# An antibody Fv against the ORC1 BAH domain

The target is the BAH domain of mouse origin recognition complex subunit 1.

Target sequence: IHIKVGQFVLIQGEDNKKPYVAKLIELFQNGAEVPPKKCARVQWFVRFLEIPVSKRHLLGRSPPAQEIFWYDCSDWDNKINVETIIGPVQVVALAPEEVIPVDQKSEETLFVKLSWNKKDFAPLPPE

Starting Fv, numbered sequentially along each chain: VH: QITLKESGPTLVKPTQTLTLTCTVSGFSMLFSPIHWIRQPPGKALEWLGVIILETKPKYNAAFMSRLTITKDNSKNQVVLTMNNMDPVDTATYYCARSSFFFGVFDYWGQGTLVTVSS VL: DIQMTQSPSSLSASVGDRVTITCKASQDDDGDRAWYQQKPGKAPKLLIYDEALTDTGVPDRFSGSGYGTDFTFTISSLQPEDIATYFCQQYDSGTYTFGQGTKLEIK

Here is the predicted structure of the unmutated complex.
Amino acid sequence: IHIKVGQFVLIQGEDNKKPYVAKLIELFQNGAEVPPKKCARVQWFVRFLEIPVSKRHLLGRSPPAQEIFWYDCSDWDNKINVETIIGPVQVVALAPEEVIPVDQKSEETLFVKLSWNKKDFAPLPPE
Amino acid sequence: QITLKESGPTLVKPTQTLTLTCTVSGFSMLFSPIHWIRQPPGKALEWLGVIILETKPKYNAAFMSRLTITKDNSKNQVVLTMNNMDPVDTATYYCARSSFFFGVFDYWGQGTLVTVSS
Amino acid sequence: DIQMTQSPSSLSASVGDRVTITCKASQDDDGDRAWYQQKPGKAPKLLIYDEALTDTGVPDRFSGSGYGTDFTFTISSLQPEDIATYFCQQYDSGTYTFGQGTKLEIK
Repeated sequence: IHIKVGQFVLIQGEDNKKPYVAKLIELFQNGAEVPPKKCARVQWFVRFLEIPVSKRHLLGRSPPAQEIFWYDCSDWDNKINVETIIGPVQVVALAPEEVIPVDQKSEETLFVKLSWNKKDFAPLPPE
Repeated sequence: QITLKESGPTLVKPTQTLTLTCTVSGFSMLFSPIHWIRQPPGKALEWLGVIILETKPKYNAAFMSRLTITKDNSKNQVVLTMNNMDPVDTATYYCARSSFFFGVFDYWGQGTLVTVSS
Repeated sequence: DIQMTQSPSSLSASVGDRVTITCKASQDDDGDRAWYQQKPGKAPKLLIYDEALTDTGVPDRFSGSGYGTDFTFTISSLQPEDIATYFCQQYDSGTYTFGQGTKLEIK
């Protein structure tokens, strides 16, 4: 698997659940391990079903399965072992008013419009 | 089949160091946070700390000066070390798993009672 | 820091009754919240938390609600197997806090 900074990846999570989605921010090596572990710092994205049911109503609509949300939580762990990366995934940023294409071929493409900060949905952070 | 099991001594003397091991099976610890939680007899649960991913453990501030949590992914083990035990630390000690994005404990070990007494 | 005050500390009710248990957090925040059932000699069991509960087959007579510092747990129609101690939990900023528990008995 070819990986590089800035790439979106699927990460193996728990059995019977969809893979986690993340953007690679930094690649580094944990030199204290033998053999050294290859690691990544990531920006997490959450799927709608990864948001607590009690808070899903805050979105005000039912998103398509392909919509994901920038996880805006500064105190959340963001270092992973690269061995958990399944492969690349295409993620497209859209303006809030844009319609996510209903297309069976693009079921592998994910779309992001908003962030989730554990309390509410908000605009995407500035780059 | 997801399981967690605590092992270690059931009796320690005051001032001694407690070491407990949580052995997990049926899931990967790479993305499943493992917590230590204790329950003094007849009292509320107390969260002690957590280890997740490749990040340093997080500890309850009330206990952090006495706690060390480490893990060994190859052995499927998480180890709790608690220094300077006191009789008030007598409790059932549990390890538990939480969901990666949710702060709730979906699987618990059976617990092990640790008595601190002369 | 955050303290959870759970009430009542014990409760006796009849089969079929509606039972309500409350928790108050000492600080006004919207952290993750959960309710656990603990039977004697057993580890706690998660009853109420959004996605996890739908996967565990928790009966629909159990429900939770809450806003701000106050949240409640309800059993709509008490059954004999619901005898247990119930605990609330809150997560905020890396810290987990539990209520003192409510011992539920059947008359």

All structures and binding effects described here are predicted by computation, and none has been measured.

## The light-chain loops and framework

What does light-chain Asp32→Tyr do in CDR-L1, where the aspartate only grazes target Pro52 and Lys118?

Result: The variant ranks higher and becomes the working design. The tyrosine rests against target Pro52 and hydrogen-bonds to the backbone of target Glu50. Its longer reach probably lets both ring and hydroxyl find partners.

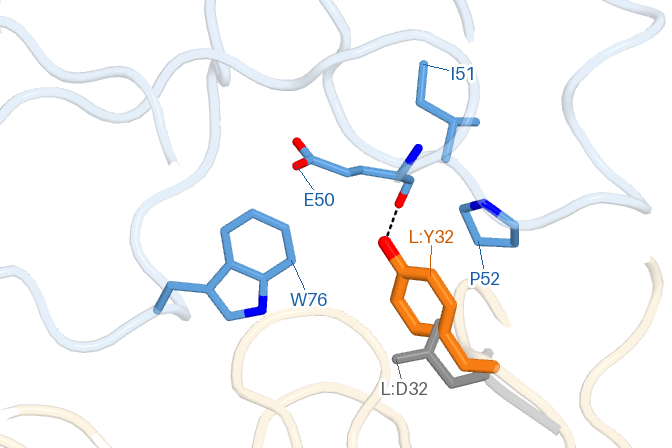
Light-chain Asp32→Tyr, with the old side chain gray, the new one orange, and target Glu50, Pro52 and Trp76 blue. Only one of the repeated predictions is pictured each time, with dashes for its possible hydrogen bonds; only those that persist from model to model count as bonds in the text.

Does light-chain Asp55→Val matter, at a CDR-L2 position with no lasting target contact?

Result: Predicted binding is about the same, and the aspartate stays. Valine does not engage the target either.

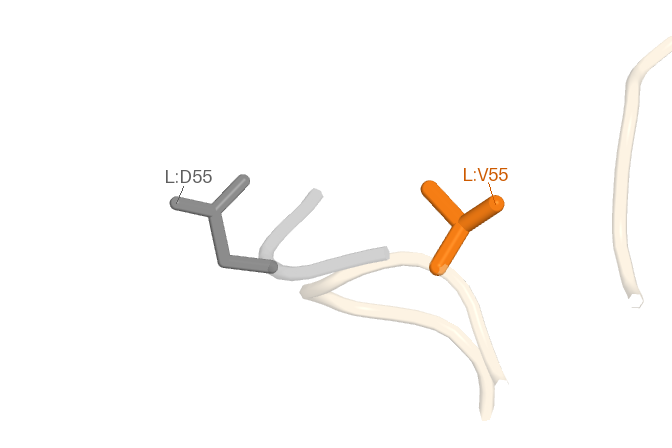
Light-chain Asp55→Val, with no target residue near enough to draw.

In CDR-L3, light-chain Ser93 hydrogen-bonds to target Asp75 and Lys118. What follows from Ser93→Glu?

Result: The ranking hardly moves, so serine is kept. Glutamate only brushes those partners, but new contacts elsewhere, including a salt bridge from light-chain Asp28 to target Lys119, may compensate.

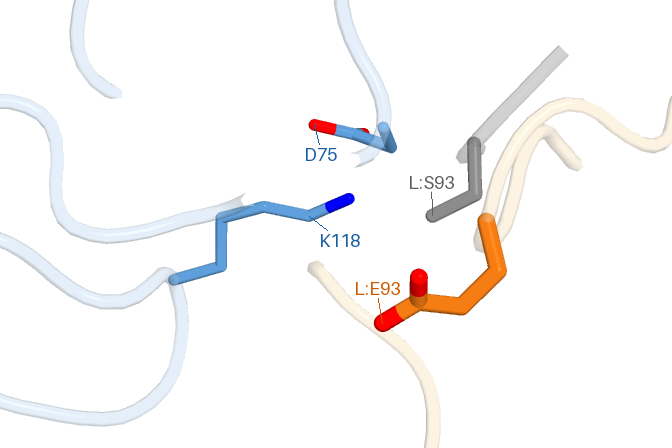
Light-chain Ser93→Glu beside target Asp75 and Lys118.

What about light-chain Tyr49→Gln, at a framework residue that hydrogen-bonds to target Lys17?

Result: This is a predicted gain, and it is carried forward. Glutamine makes no persistent target contact, and light-chain Asp30 loses touch with target Lys119, so the contacts do not explain the gain.

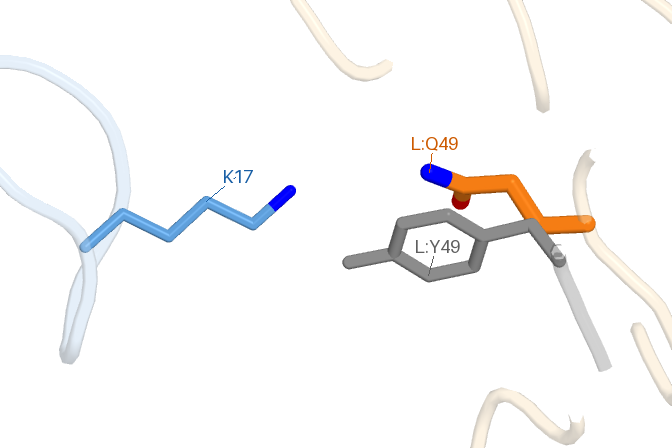
Light-chain Tyr49→Gln near target Lys17.

Light-chain Arg33, in CDR-L1, has no regular partner on the target. How does Arg33→Leu fare?

Result: It probably ranks lower and is set aside. Leucine finds no partner either, so any effect is likely indirect. Among the changes elsewhere, heavy-chain Glu54 loses its salt bridge to target Lys37.

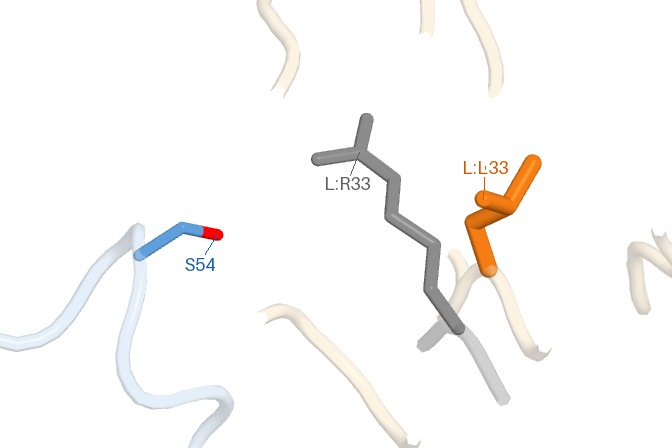
Light-chain Arg33→Leu with target Ser54.

## CDR-H2, CDR-H3 and the light-chain loops

In CDR-H2, heavy-chain Leu53 touches target Asp77, Lys79 and Ile80, and heavy-chain Thr55 touches the same aspartate. What comes of Leu53→Arg + Thr55→Arg?

Result: The pair is predicted to impair binding and is dropped. Heavy-chain Arg53 forms a salt bridge with target Asp77, and heavy-chain Arg55 meets target Ala32. However, heavy-chain Ile52 leaves target Asp77, and heavy-chain Glu54 loses its bridge to target Lys37. The new charge pair may not repay what the long side chains displace.

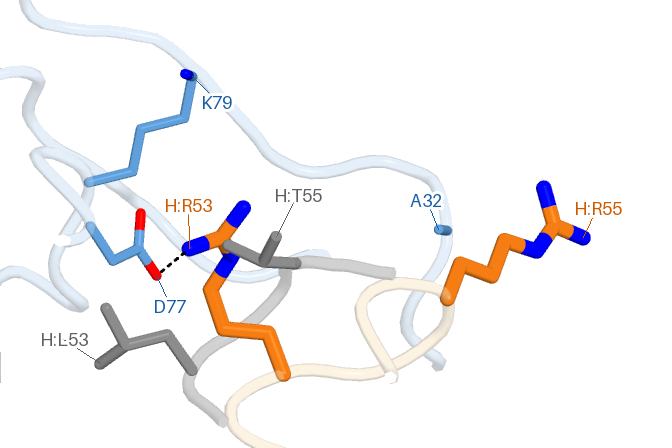
Heavy-chain Leu53→Arg + Thr55→Arg with target Ala32, Asp77 and Lys79.

In CDR-H3, heavy-chain Phe101 lies against target Tyr20, Trp44, Val46, Glu50, Tyr71 and Trp76, while the backbone of light-chain Asp29 hydrogen-bonds to target Lys55 and Lys119. What happens with heavy-chain Phe101→Val + light-chain Asp29→Gln?

Result: The variant ranks slightly higher, and both mutations join the working design. Valine keeps target Tyr20, Glu50 and Trp76, and glutamine just skims target Lys55. Salt bridges rearrange, with light-chain Asp30 now pairing with target Lys55 and light-chain Asp92 with target Lys118. Either mutation could be responsible.

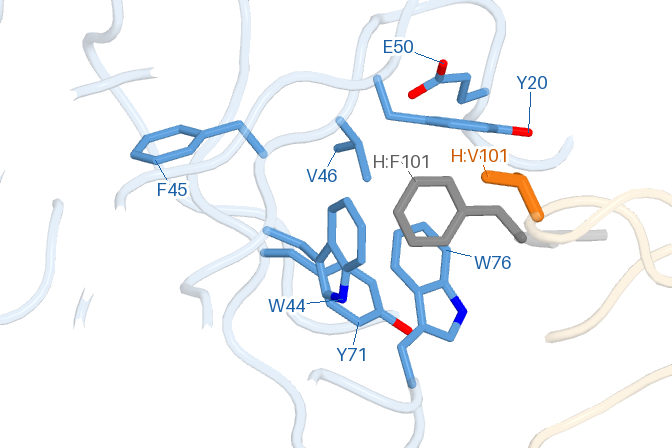
Heavy-chain Phe101→Val among target Tyr20, Trp44, Val46, Glu50, Tyr71 and Trp76.

Heavy-chain Phe100 sits against target Tyr20, Trp44 and Trp76, and heavy-chain Val101 against target Tyr20, Glu50 and Trp76. How does Phe100→Leu + Val101→Phe compare?

Result: It is a predicted loss, and neither mutation is kept. Leucine retains a backbone hydrogen bond to target Glu14 and contact with target Tyr20, but loses the tryptophans. The new phenylalanine reaches them, which suggests that a ring is not interchangeable between these positions.

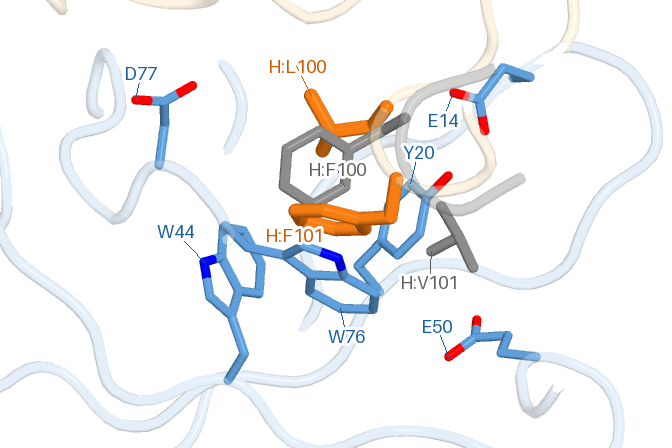
Heavy-chain Phe100→Leu + Val101→Phe with target Glu14, Tyr20, Trp44 and Trp76.

What of heavy-chain Leu53→Met + light-chain Asp50→Ile? The leucine touches target Asp77 and Ile80. The aspartate, in CDR-L2, touches target Pro52 and Val53 and hydrogen-bonds to the latter's backbone.

Result: The pair is predicted to improve binding slightly, and both are adopted. Methionine keeps target Asp77 and reaches target Trp44, while isoleucine scarcely meets target Val53. A flexible, sulfur-bearing side chain may suit the tryptophan ring, though this variant alone cannot assign the credit.

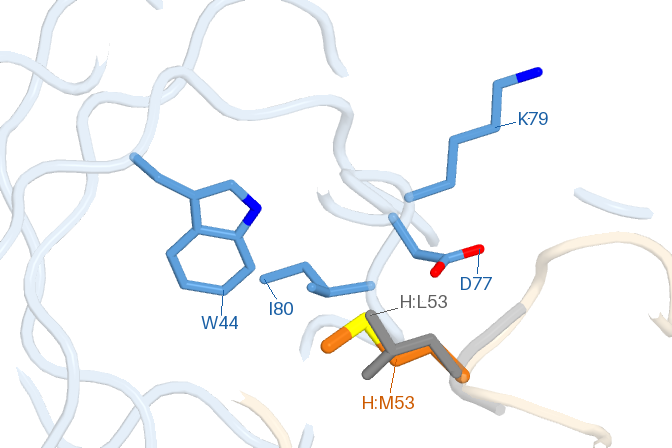
Heavy-chain Leu53→Met with target Trp44, Asp77, Lys79 and Ile80.

With heavy-chain Met53 on target Trp44 and Asp77, and heavy-chain Val101 on target Tyr20, Glu50 and Trp76, what does the double reversion Met53→Leu + Val101→Phe do?

Result: It ranks far lower, and the working design stands. Leucine trades target Trp44 for Ile80, and phenylalanine adds target Trp44 and Val46. Meanwhile, the backbone hydrogen bond between heavy-chain Glu54 and target Lys79 disappears. The extra contact in CDR-H3 may come at the expense of how CDR-H2 sits.

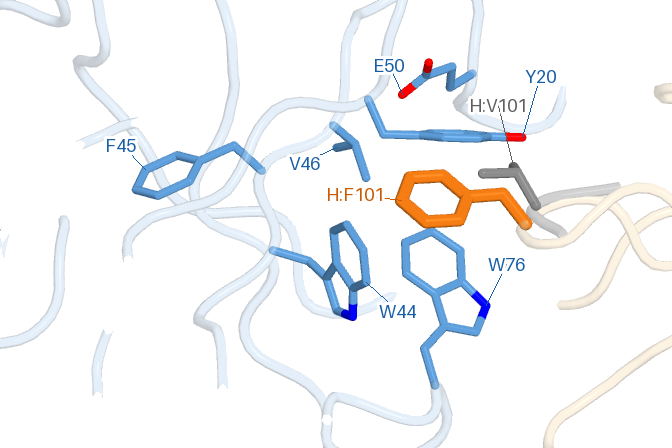
Heavy-chain Val101→Phe with target Tyr20, Trp44, Val46, Glu50 and Trp76.

## CDR-L3 and the heavy-chain loops

Light-chain Asp92 forms a salt bridge with target Lys118. What is the effect of Asp92→Trp?

Result: The variant ranks about level and is not adopted. Tryptophan spreads over target Pro52, Lys55 and Lys118, but the aspartate's bridge goes, as does that from light-chain Asp30 to target Lys55. Added surface and lost charge pairing plausibly cancel.

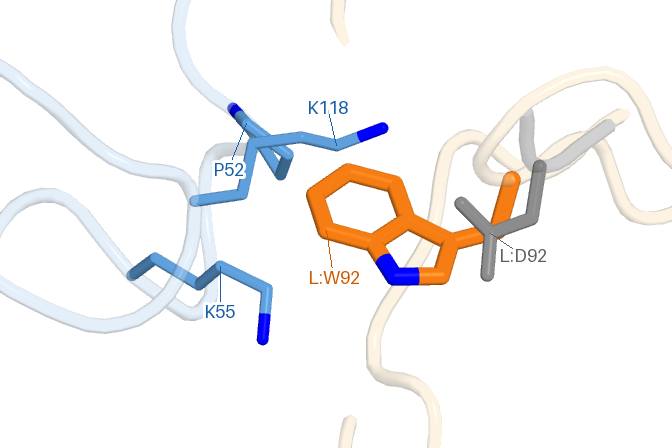
Light-chain Asp92→Trp with target Pro52, Lys55 and Lys118.

How does heavy-chain Phe100→Asp + light-chain Ser93→His fare? The phenylalanine lies against target Tyr20, Trp44 and Trp76, and the serine hydrogen-bonds to target Asp75 and Lys118.

Result: The predicted loss is large, and the pair is discarded. The Fv cannot be placed reliably, so its contacts are unknown. Burying a carboxylate among aromatic rings is likely costly, but the histidine may contribute too.

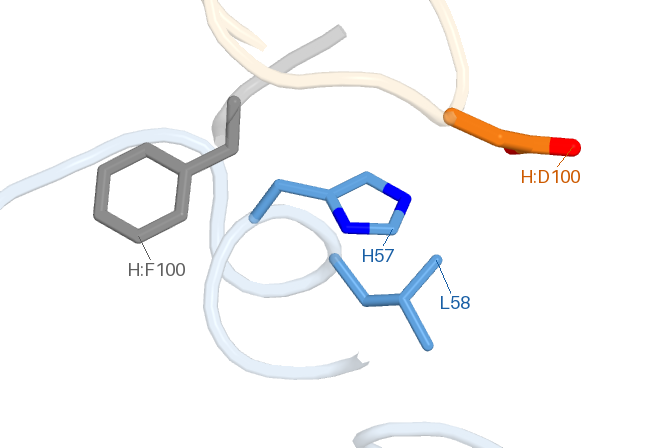
Heavy-chain Phe100→Asp, drawn with target His57 and Leu58.

Heavy-chain Glu54 bridges to target Lys37, bonds backbone to backbone with target Lys79, and touches target Cys39, Ile80 and Asn81. Heavy-chain Val101 still meets target Tyr20, Glu50 and Trp76. What follows from Glu54→Gln + Val101→Phe?

Result: The pair is predicted to diminish binding greatly and is left behind. The Fv shifts, putting glutamine against target Asn30, Glu33 and Cys39, and phenylalanine against target Tyr20, Trp44 and Trp76. Removing the charge may release an anchor, although the ring's effect cannot be separated from it.

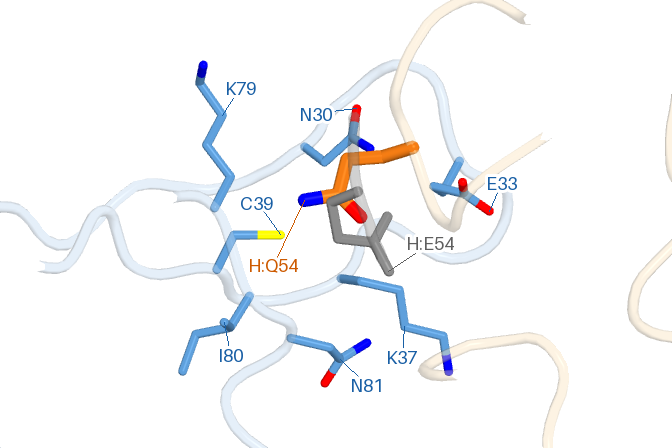
Heavy-chain Glu54→Gln with target Asn30, Glu33, Lys37, Cys39 and Lys79.

## CDR-L2 and the heavy-chain loops

Light-chain Glu51 touches target Pro52 and Val53, and its backbone hydrogen-bonds to target Arg56. With heavy-chain Val101 seated as before, what does heavy-chain Val101→Phe + light-chain Glu51→Thr do?

Result: The variant ranks far lower and is dropped, with no dependable structure to interpret. Every variant restoring this phenylalanine has ranked lower, which casts suspicion on its bulk, though it never changes alone.

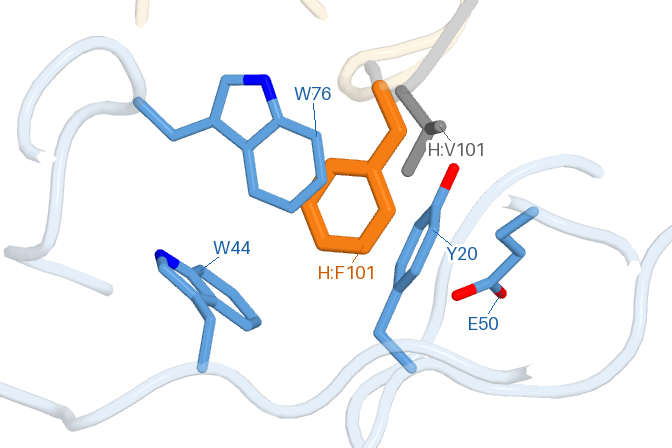
Heavy-chain Val101→Phe with target Tyr20, Trp44, Glu50 and Trp76.

What about heavy-chain Phe100→Leu + light-chain Asp55→Tyr, where the ring contacts target Tyr20, Trp44 and Trp76 and the aspartate has no stable partner?

Result: A large predicted loss leaves the working design unchanged. Leucine misses target Trp76, tyrosine finds no partner, and the Fv shifts. Both variants with this leucine lose its contact with that tryptophan, suggesting that the broad ring helps seat the loop.

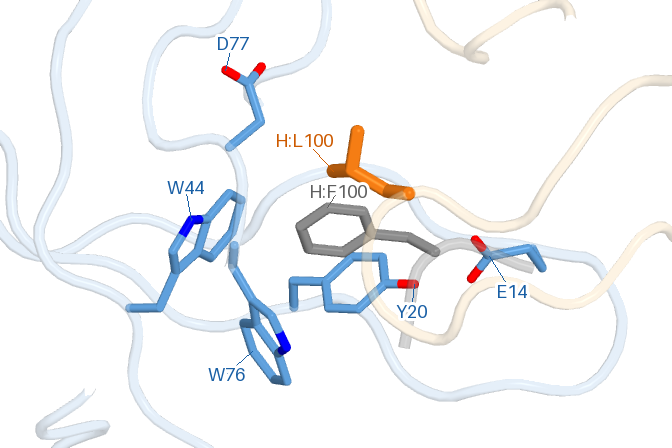
Heavy-chain Phe100→Leu with target Glu14, Tyr20, Trp44 and Trp76.

Light-chain Ile50 only brushes target Val53. What does the reversion Ile50→Asp do by itself?

Result: Predicted binding is essentially unchanged, and isoleucine stays. Aspartate regains target Pro52 and the hydrogen bond to the backbone of target Val53, while neighboring light-chain contacts lapse. This tolerance points to heavy-chain Met53 as the likelier source of the earlier slight gain.

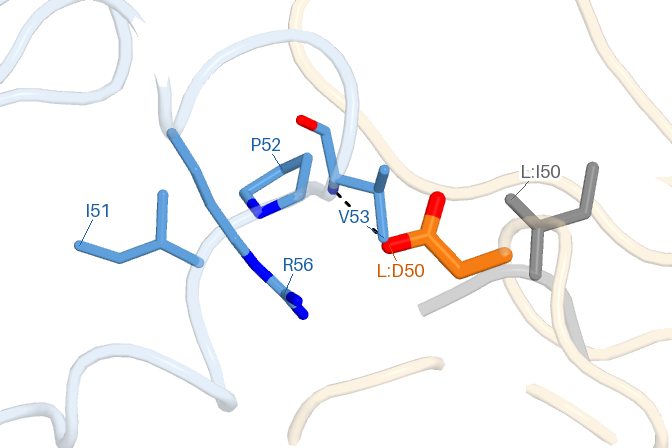
Light-chain Ile50→Asp with target Pro52, Val53 and Arg56.

How does heavy-chain Ser99→Gly + light-chain Glu51→Thr compare? The serine, in CDR-H3, touches target Glu14, and the glutamate engages target Pro52, Val53 and Arg56.

Result: The pair is predicted to impair binding severely and is not kept. No trustworthy placement emerges. Glycine may loosen the loop, or threonine, present in both variants at its position, may disturb CDR-L2.

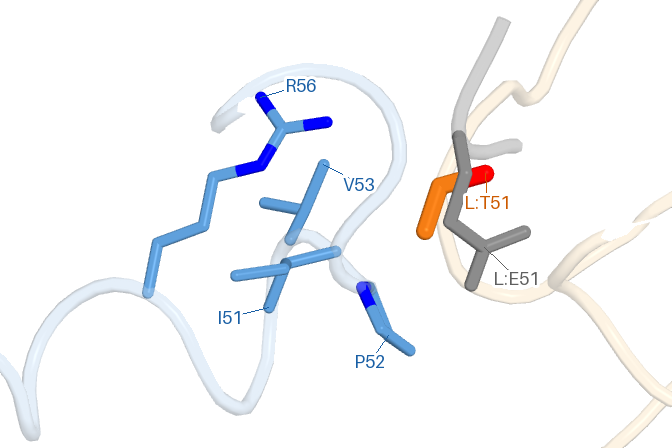
Light-chain Glu51→Thr with target Pro52, Val53 and Arg56.

What comes of heavy-chain Met53→Arg + light-chain Asp55→Asn, where the methionine touches target Trp44 and Asp77 and the aspartate makes no lasting contact?

Result: It ranks far lower and is set aside. Arginine bridges to target Asp77 and hydrogen-bonds to the backbone of target Lys79, while asparagine stays unengaged. The Fv shifts, and heavy-chain Phe31 leaves target Tyr20. As before, arginine here seems to gain its salt bridge at a cost elsewhere, though it is never tested alone.

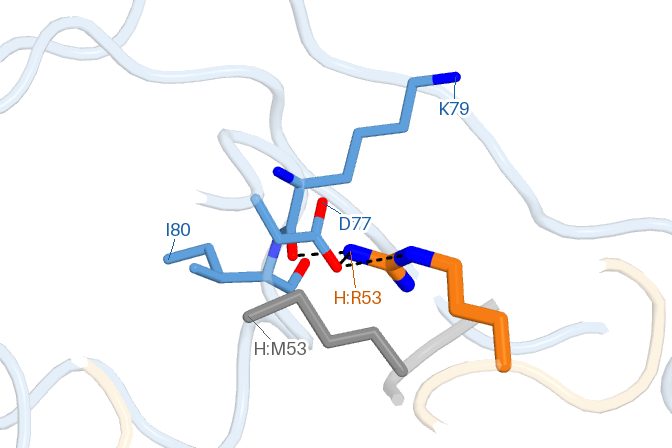
Heavy-chain Met53→Arg with target Asp77, Lys79 and Ile80.

## The whole interface

The best design carries heavy-chain Leu53→Met + Phe101→Val and light-chain Asp29→Gln + Asp32→Tyr + Tyr49→Gln + Asp50→Ile. It ranks far higher than the start, and its interface is predicted with confidence.

Final sequence: VH: QITLKESGPTLVKPTQTLTLTCTVSGFSMLFSPIHWIRQPPGKALEWLGVIIMETKPKYNAAFMSRLTITKDNSKNQVVLTMNNMDPVDTATYYCARSSFVFGVFDYWGQGTLVTVSS VL: DIQMTQSPSSLSASVGDRVTITCKASQDQDGYRAWYQQKPGKAPKLLIQIEALTDTGVPDRFSGSGYGTDFTFTISSLQPEDIATYFCQQYDSGTYTFGQGTKLEIK

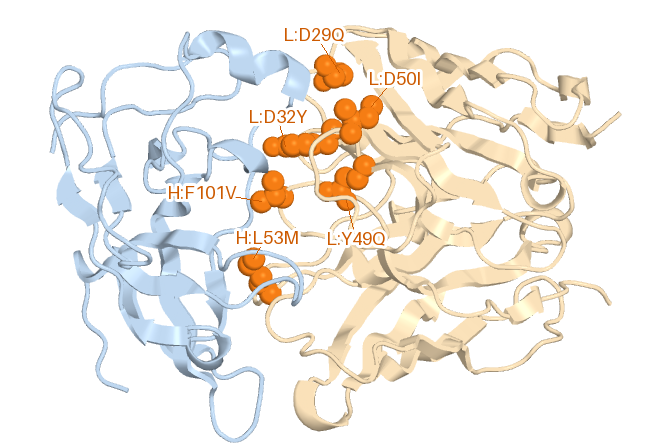
The final complex, with the target pale blue, the binder pale orange, and side chains that differ from the start as orange spheres.

The predictions favor a binder that meets the target's aromatic patch of Tyr20, Trp44 and Trp76 with a ring at heavy-chain 100, a compact valine at heavy-chain 101 and a flexible methionine at heavy-chain 53. They also favor an acidic heavy-chain Glu54 facing target Lys37, and retaining heavy-chain Ser99 and light-chain Glu51. All these preferences are inferred from paired mutations. Heavy-chain Leu30, Phe31, Ile52 and Lys58 also line the interface but are untested.

Single mutations support tyrosine at light-chain 32, against target Glu50 and Pro52, and glutamine at light-chain 49, for unclear reasons. Light-chain 50, 55, 92 and 93 each tolerate a substitution without predicted benefit.

The predictions disfavor variants with arginine at heavy-chain 53, leucine or aspartate at heavy-chain 100, or phenylalanine restored at heavy-chain 101. On this target, a new salt bridge or a larger side chain appears to be worth little if it unsettles the heavy-chain loops.